User: The target is the lipid/polyisoprenoid-binding YceI-like domain-containing protein from Helicobacter.

Target sequence: MRSLRLHKVLALLAVASLSMLSAKTIDTANAKAGFTAYKSPKKLAVGGTFNNIVFKFKKGDSIALQLEGASATMEASAINLGDAAKDTSLKANFFSQFKQDKKGKQLIRVVFREVVAGENLGTMLASVSMNGKSQKVPMQYTIQNGTLTAKGVIDVLDFGLSEAFAKLAKACETLHEGRSWTQVEIYFSAPVK

Starting minibinder: YSRRFLEFTIRVYLEQYRHLGKEDQREWLRQLIAILAEKGGISERTARRYVKRVGREYFRENP

Backbone model:
């Protein structure tokens, strides 16, 4: 009885302290990021990833310390939907309309802040920058089977992309039997060694 | 921490909490309140108030 309760309490206290005692490290080289968008009245999921993402995780004795101030940078058009024709269409009808920086690039940048870490669960606030605008996006993460996965939701309309979205929706009308949703799930994942 | 982020965080952690037995839930809530106060730069009284308010809303929505 007492030992069983003590083990559960120690597990909860270990969750509170895990960020200070963990030796595990986020595997930057095998990190990836992507998104899930929803189409048609049935909310069919359409997912993709970004190629050539530059992840920068911080050094630290815990996953929380490695996440705080970490960043991911990618070119908006460096997408992979698993279909070259869909990739080309999405680039031409959506990403091509993003504001360019001084070097002519259309970058998406994410910076992670305000990490609240549990044992195998946490939250953080992501600063997402794209199309010349920035938004703070709550994200949750889990650590399961040696993999960290973080997820959040953006609305493309919050980034000044209403015209780009309308153009994309019109161009994809014949491929989707309905309405495209402006809310997009975003994620990243990485092994934790 | 902003109020939006604090409430998001509480909701995320309540999903884990709801699967615990009652005595574990009570101890878990104490730990959550302490963590939110420490990391959020607010008092434990304030953190407890947010947890109770968000908890009432969460469980009303998710019986």
């Amino acid at each position: 009885m007492r030992s069983l309760r003590l083990h559960k309490v120690l597990a909860l206290l270990a969750v509170a302290s895990l960020s200070m005692l963990s030796a595990k490290t986020i595997d930057t080289a095998n990190a990836k990021a992507g998104f899930t968008a929803y189409k048609s009245p049935k909310k069919l999921a359409v997912g993709g990833t970004f190629n050539n993402i530059v992840f920068k995780f911080k050094k630290g004795d815990s996953i929380a310390l490695q996440l705080e101030g970490a960043s991911a940078t990618m070119e908006a058009s460096a997408i992979n939907l698993g279909d070259a024709a869909k990739d080309t269409s999405l680039k031409a009808n959506f990403f091509s309309q993003f504001k360019q920086d001084k070097k002519g690039k259309q970058l998406i940048r994410v910076v992670f802040r305000e990490v609240v870490a549990g044992e195998n669960l946490g939250t953080m606030l992501a600063s997402v920058s794209m199309n010349g605008k920035s938004q703070k996006v709550p994200m949750q993460y889990t650590i399961q089977n040696g993999t960290l996965t973080a997820k959040g939701v953006i609305d493309v309309l919050d980034f000044g992309l209403s015209e780009a979205f309308a153009k994309l929706a019109k161009a994809c009308e014949t491929l989707h039997e309905g309405r495209s949703w402006t809310q997009v799930e975003i994620y990243f994942s990485a092994p934790v060694k | 921490y902003s109020r939006r982020f604090l409430e998001f965080t509480i909701r995320v952690y309540l999903e884990q909490y709801r699967h615990l037995g009652k005595e574990d839930q009570r101890e878990w809530l104490r730990q959550l309140i302490a963590i939110l106060a420490e990391k959020g730069g607010i008092s434990e009284r304030t953190a407890r108030r947010y947890v109770k308010r968000v908890g009432r809303e969460y469980f009303r929505e998710n019986p």

All structures and effects here come from comparing computed models, not from measurements.

What do Tyr1→Arg and Val12→Tyr do together in the binder?

Advisor: Predicted affinity falls. In the starting design, Tyr1 sits in a loop against target Glu114 and Val116, while Val12, in helix 1, meets target Leu121, Thr123 and Gln140. The mutant has no reliable pose, and neither mutation can be blamed alone.

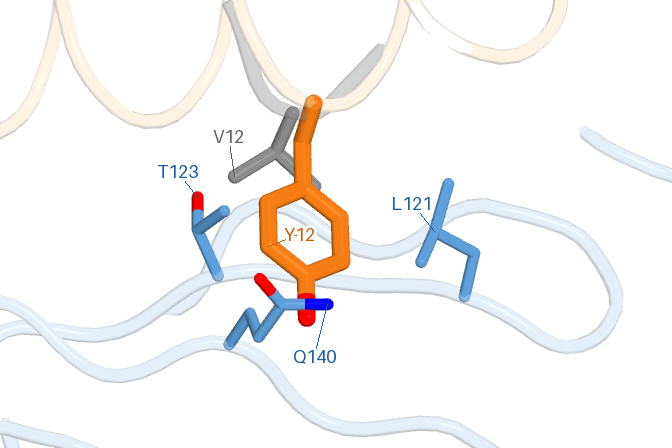
Val12→Tyr on the earlier pose, with the old side chain gray, the new one orange, and target Leu121, Thr123 and Gln140 blue. In every panel, a dashed line is a polar contact in that particular model; some don't hold up in repeat predictions, and the text doesn't count them.

User: What about Phe5→Tyr with Phe8→Ala?

Advisor: Predicted affinity falls sharply. Both helix 1 rings lie on target strands, Phe5 over Thr123 to Leu125 and Phe8 over Pro138 to Gln140. Adding a hydroxyl to one and removing the other may spoil that packing, though the mutant cannot be placed with confidence.

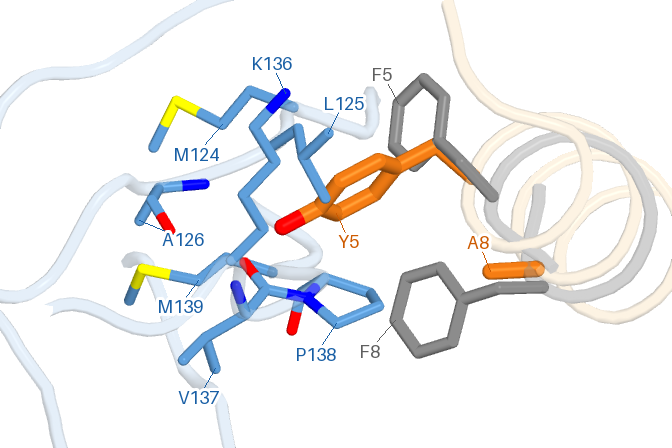
Phe5→Tyr and Phe8→Ala on the earlier pose, near target Met124, Leu125, Pro138 and Met139.

User: And Tyr1→Glu alone?

Advisor: It brings a large fall in predicted affinity. The new pose is uncertain, but replacing a ring with a negative charge beside target Glu114 could cause repulsion and cost the packing on target Val116.

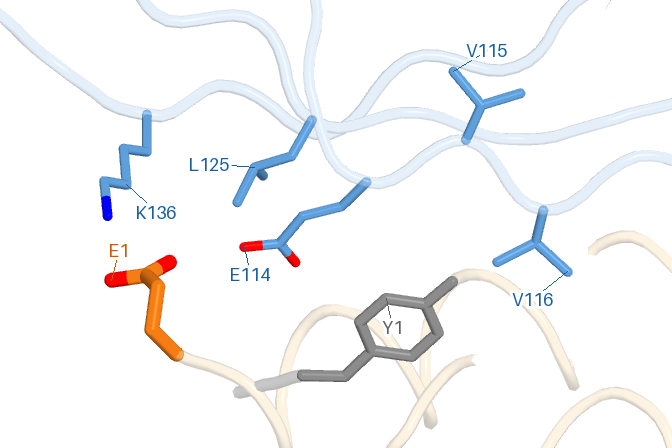
Tyr1→Glu on the earlier pose, near target Glu114 and Val116.

User: How do Phe8→Leu and Leu36→Val fare?

Advisor: The pair lowers predicted affinity. Leucine may cover target Pro138 to Gln140 less well than the ring does, while Leu36, in helix 2, only grazes target Val116. No dependable pose emerges, and the effects cannot be separated.

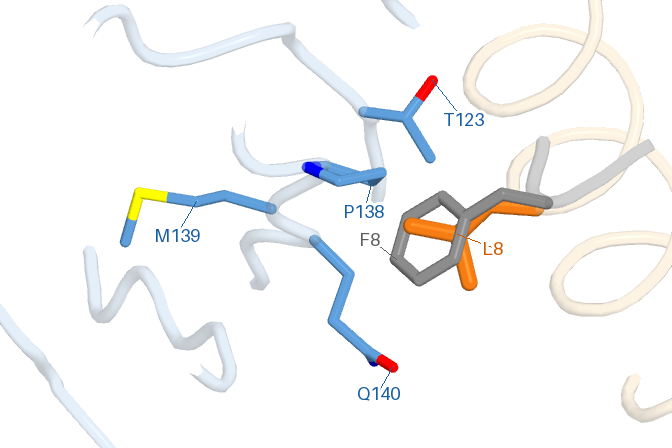
Phe8→Leu on the earlier pose, near target Thr123, Pro138, Met139 and Gln140.

User: What does Ser2→Asp do?

Advisor: Predicted affinity drops steeply. This loop serine has no lasting contact with the target and the mutant's placement is unclear, so the contacts offer no explanation.

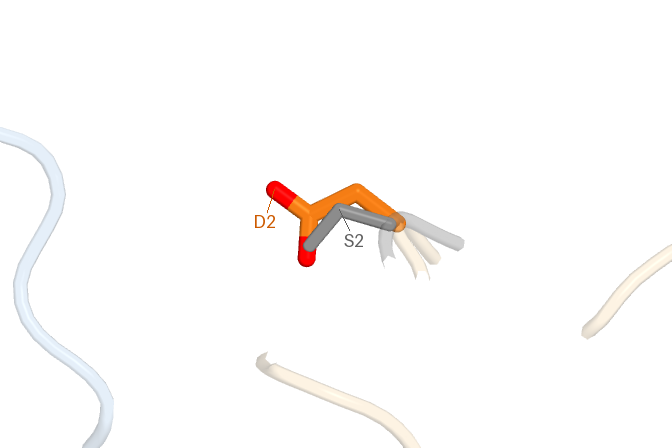
Ser2→Asp on the earlier pose, with no target residue close enough to draw.

User: And Ile35→Asn?

Advisor: Predicted affinity is essentially unchanged. Ile35, in helix 2, skims target Val116, and asparagine likewise only brushes Val116 and Ala117. Binder Tyr13 and Lys39 gain hydrogen bonds to the target backbone, while binder Phe5 loses contact with target Glu114. The starting design remains the running best.

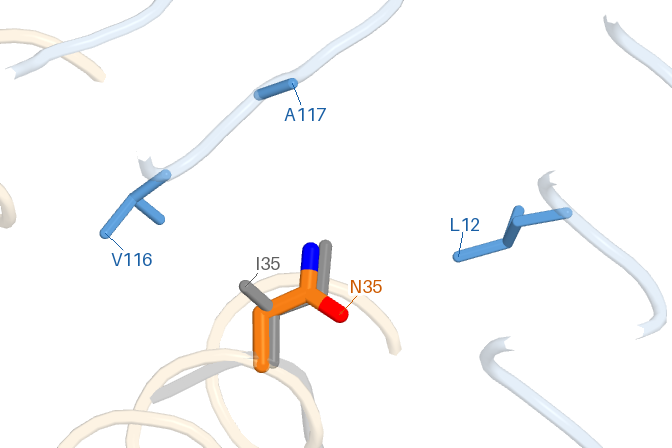
Ile35→Asn near target Val116 and Ala117, with the old binder overlaid on the new pose.

User: What happens with Trp28→Tyr and Ile35→Leu?

Advisor: Predicted affinity rises greatly, making this mutant the running best. Leu35 rests against target Val116, which isoleucine hardly reaches. Also in helix 2, Tyr28 lightly touches target Leu121, whereas tryptophan has no stable contact. Leucine's different branching may fit the valine better, but neither mutation is tested alone.

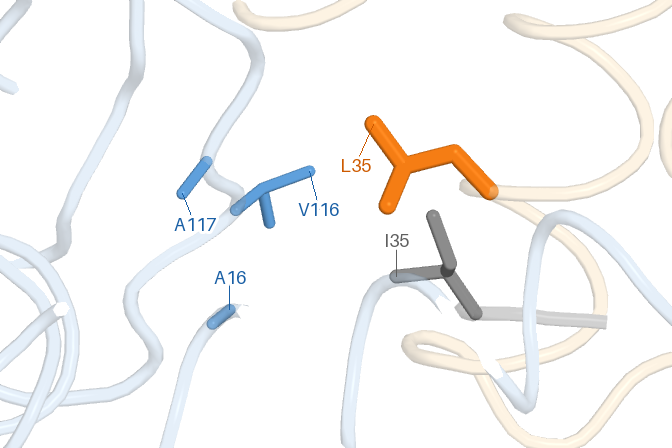
Ile35→Leu beside target Ala16, Val116 and Ala117.

User: With both carried forward, what about Glu27→Trp?

Advisor: There is a steep fall in predicted affinity. Glu27, in helix 2, has no regular target partner, while tryptophan lies against target Leu10. That added contact does not explain the loss.

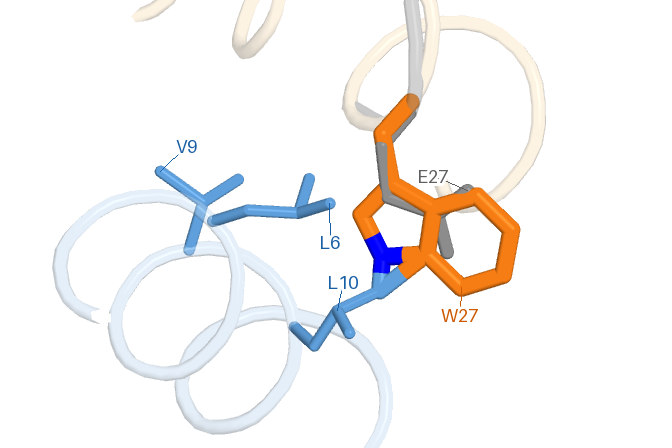
Glu27→Trp near target Leu6, Val9 and Leu10, overlaid on the new pose.

User: And Tyr13→Phe?

Advisor: Predicted affinity rises, and Phe13 joins the running best. In helix 1, Tyr13 hydrogen-bonds to the backbone of target Val116, Gly118 and Leu121. Phenylalanine gives up those bonds but stays against Gly118 and Leu121 as the pose shifts. The hydroxyl's bonds may not repay the cost of removing it from water.

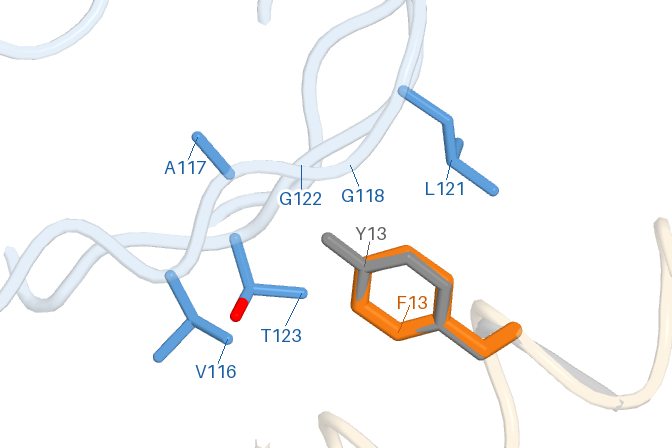
Tyr13→Phe beside target Val116, Gly118 and Leu121.

User: How does Val12→Met compare?

Advisor: Predicted affinity falls a long way. Methionine keeps valine's contacts with target Leu121, Thr123 and Gln140 and adds Gly122, but the binder moves. This spot probably suits a compact side chain.

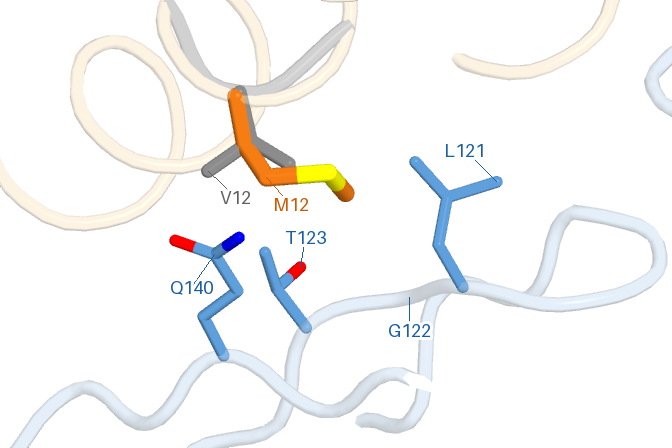
Val12→Met near target Leu121, Gly122, Thr123 and Gln140, overlaid on the new pose.

User: What about Phe8→Met?

Advisor: It sharply lowers predicted affinity. Methionine retains target Thr123, Pro138 and Met139 but loses Gln140. The pose shifts, bringing binder Phe13 onto target Ala117 and binder Tyr28 onto target Leu13. A flat, rigid ring seems to span these strands better than a flexible chain.

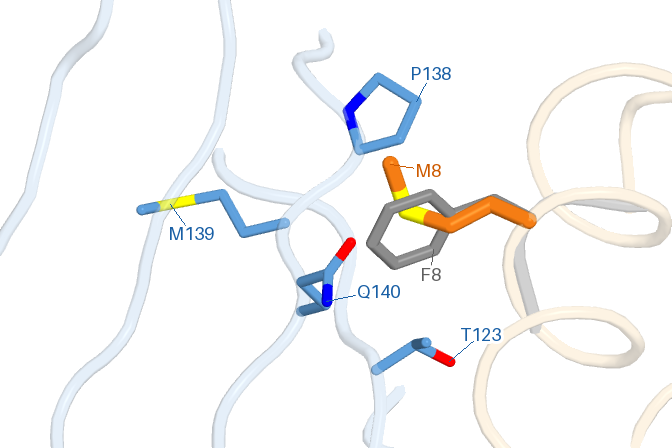
Phe8→Met near target Thr123, Pro138, Met139 and Gln140, overlaid on the new pose.

User: And Val12→Tyr by itself?

Advisor: Predicted affinity falls heavily. The binder adopts another pose, in which residue 12 leaves target Leu121, Thr123 and Gln140 for Lys151 to Val153 and a hydrogen bond to Glu185. As with methionine, the original site may lack room.

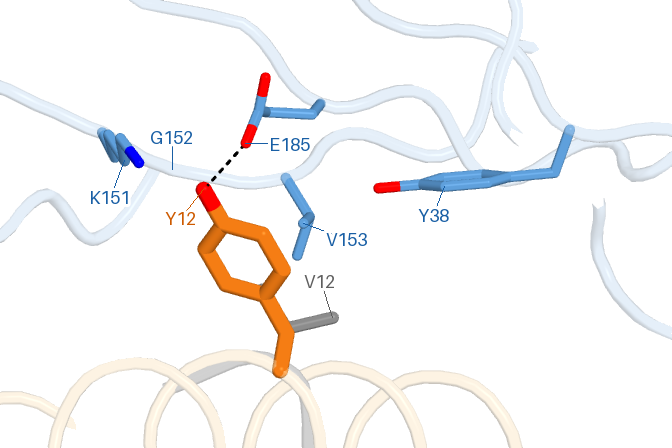
Val12→Tyr near target Lys151, Val153 and Glu185, overlaid on the new pose.

User: What does Lys39→Met do?

Advisor: Predicted affinity goes down. Lys39, in helix 2, leans on target Val116, whereas methionine meets target Pro138 in a different pose. Both can pack through their long chains, so lysine's charged tip may help favor the earlier arrangement.

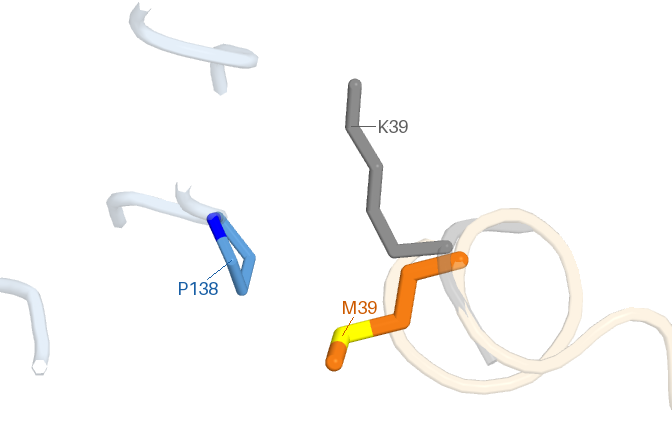
Lys39→Met near target Pro138, overlaid on the new pose.

User: And Phe13→Met?

Advisor: A large fall in predicted affinity follows. Methionine still reaches target Leu121 but loses Gly118. Glycine leaves its backbone exposed, and a flat ring probably covers that surface better.

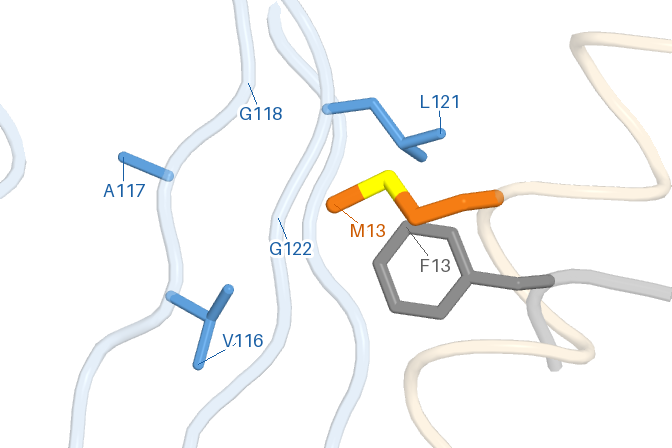
Phe13→Met beside target Gly118 and Leu121.

User: How about Gly40→Phe?

Advisor: This raises predicted affinity, and the mutant becomes the running best. Gly40, in helix 2, makes no persistent contact, while phenylalanine reaches target Val116 in a shifted pose. It plausibly extends the nonpolar cover that binder Leu35 gives this valine.

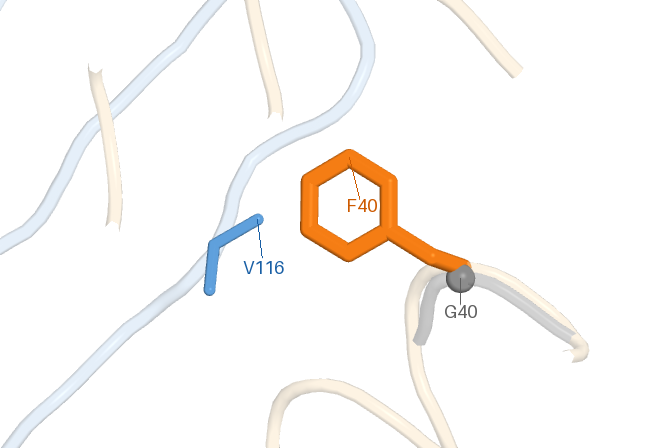
Gly40→Phe near target Val116, overlaid on the new pose.

User: What happens with Gln16→Asn?

Advisor: Predicted affinity drops sharply. Gln16, in helix 1, lies against target Leu121, but asparagine meets target Thr142 with the binder placed differently. The amide is retained, so glutamine's extra reach may be what matters.

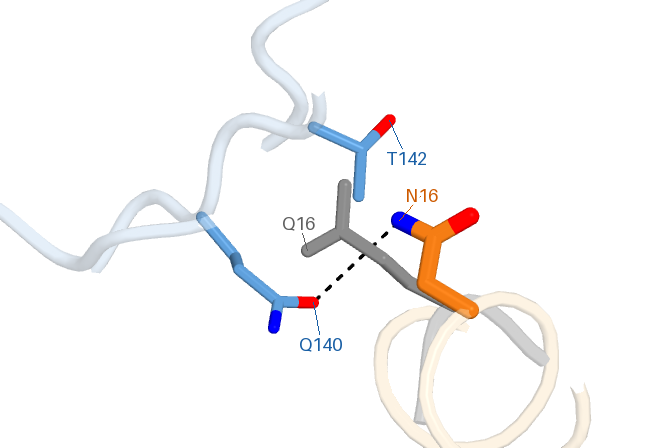
Gln16→Asn near target Gln140 and Thr142, overlaid on the new pose.

User: And Gln31→Ile?

Advisor: Predicted affinity falls far below that of the running best. Gln31, in helix 2, hydrogen-bonds to the backbone of target Leu10. Isoleucine's side chain cannot, and it sits against target Thr123 as the pose shifts, suggesting that the bond helps position the binder.

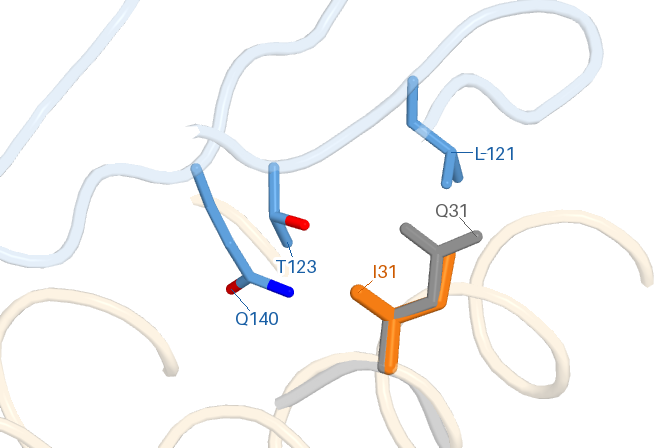
Gln31→Ile near target Leu121, Thr123 and Gln140, overlaid on the new pose.

User: Which design is best overall, and what does this target want?

Advisor: The best carries Tyr13→Phe, Trp28→Tyr, Ile35→Leu and Gly40→Phe. Its interface is confidently modelled, and its predicted affinity is far above the starting design's.

Final sequence: YSRRFLEFTIRVFLEQYRHLGKEDQREYLRQLIALLAEKFGISERTARRYVKRVGREYFRENP

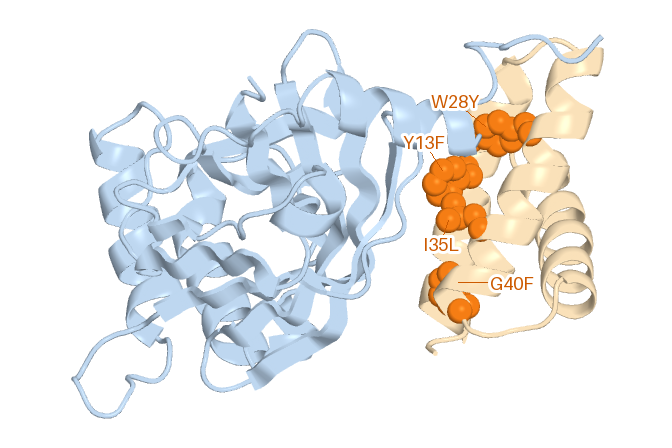
The final complex, with the target pale blue, the binder pale orange and side chains that differ from the start as orange spheres.

The predictions favor a binder that covers the target's strands at Leu121 to Leu125 and Pro138 to Gln140, along with its loop around Val116. On helix 1, that means phenylalanine at 8 and 13, a compact valine at 12 and glutamine's reach at 16. Binder Phe5 and Thr9, which hydrogen-bonds to target Thr123, also carry the interface, though neither is varied alone.

On helix 2, they favor Leu35, Lys39 and Phe40 around target Val116, with Gln31 bonding to the backbone of target Leu10. Leu35 shares its credit with binder Tyr28.

They disfavor acidic residues at binder positions 1 and 2, bulk at 12, methionine at 8, 13 or 39, a shorter amide at 16, tryptophan at 27 and isoleucine at 31. An added contact alone does not ensure higher predicted affinity.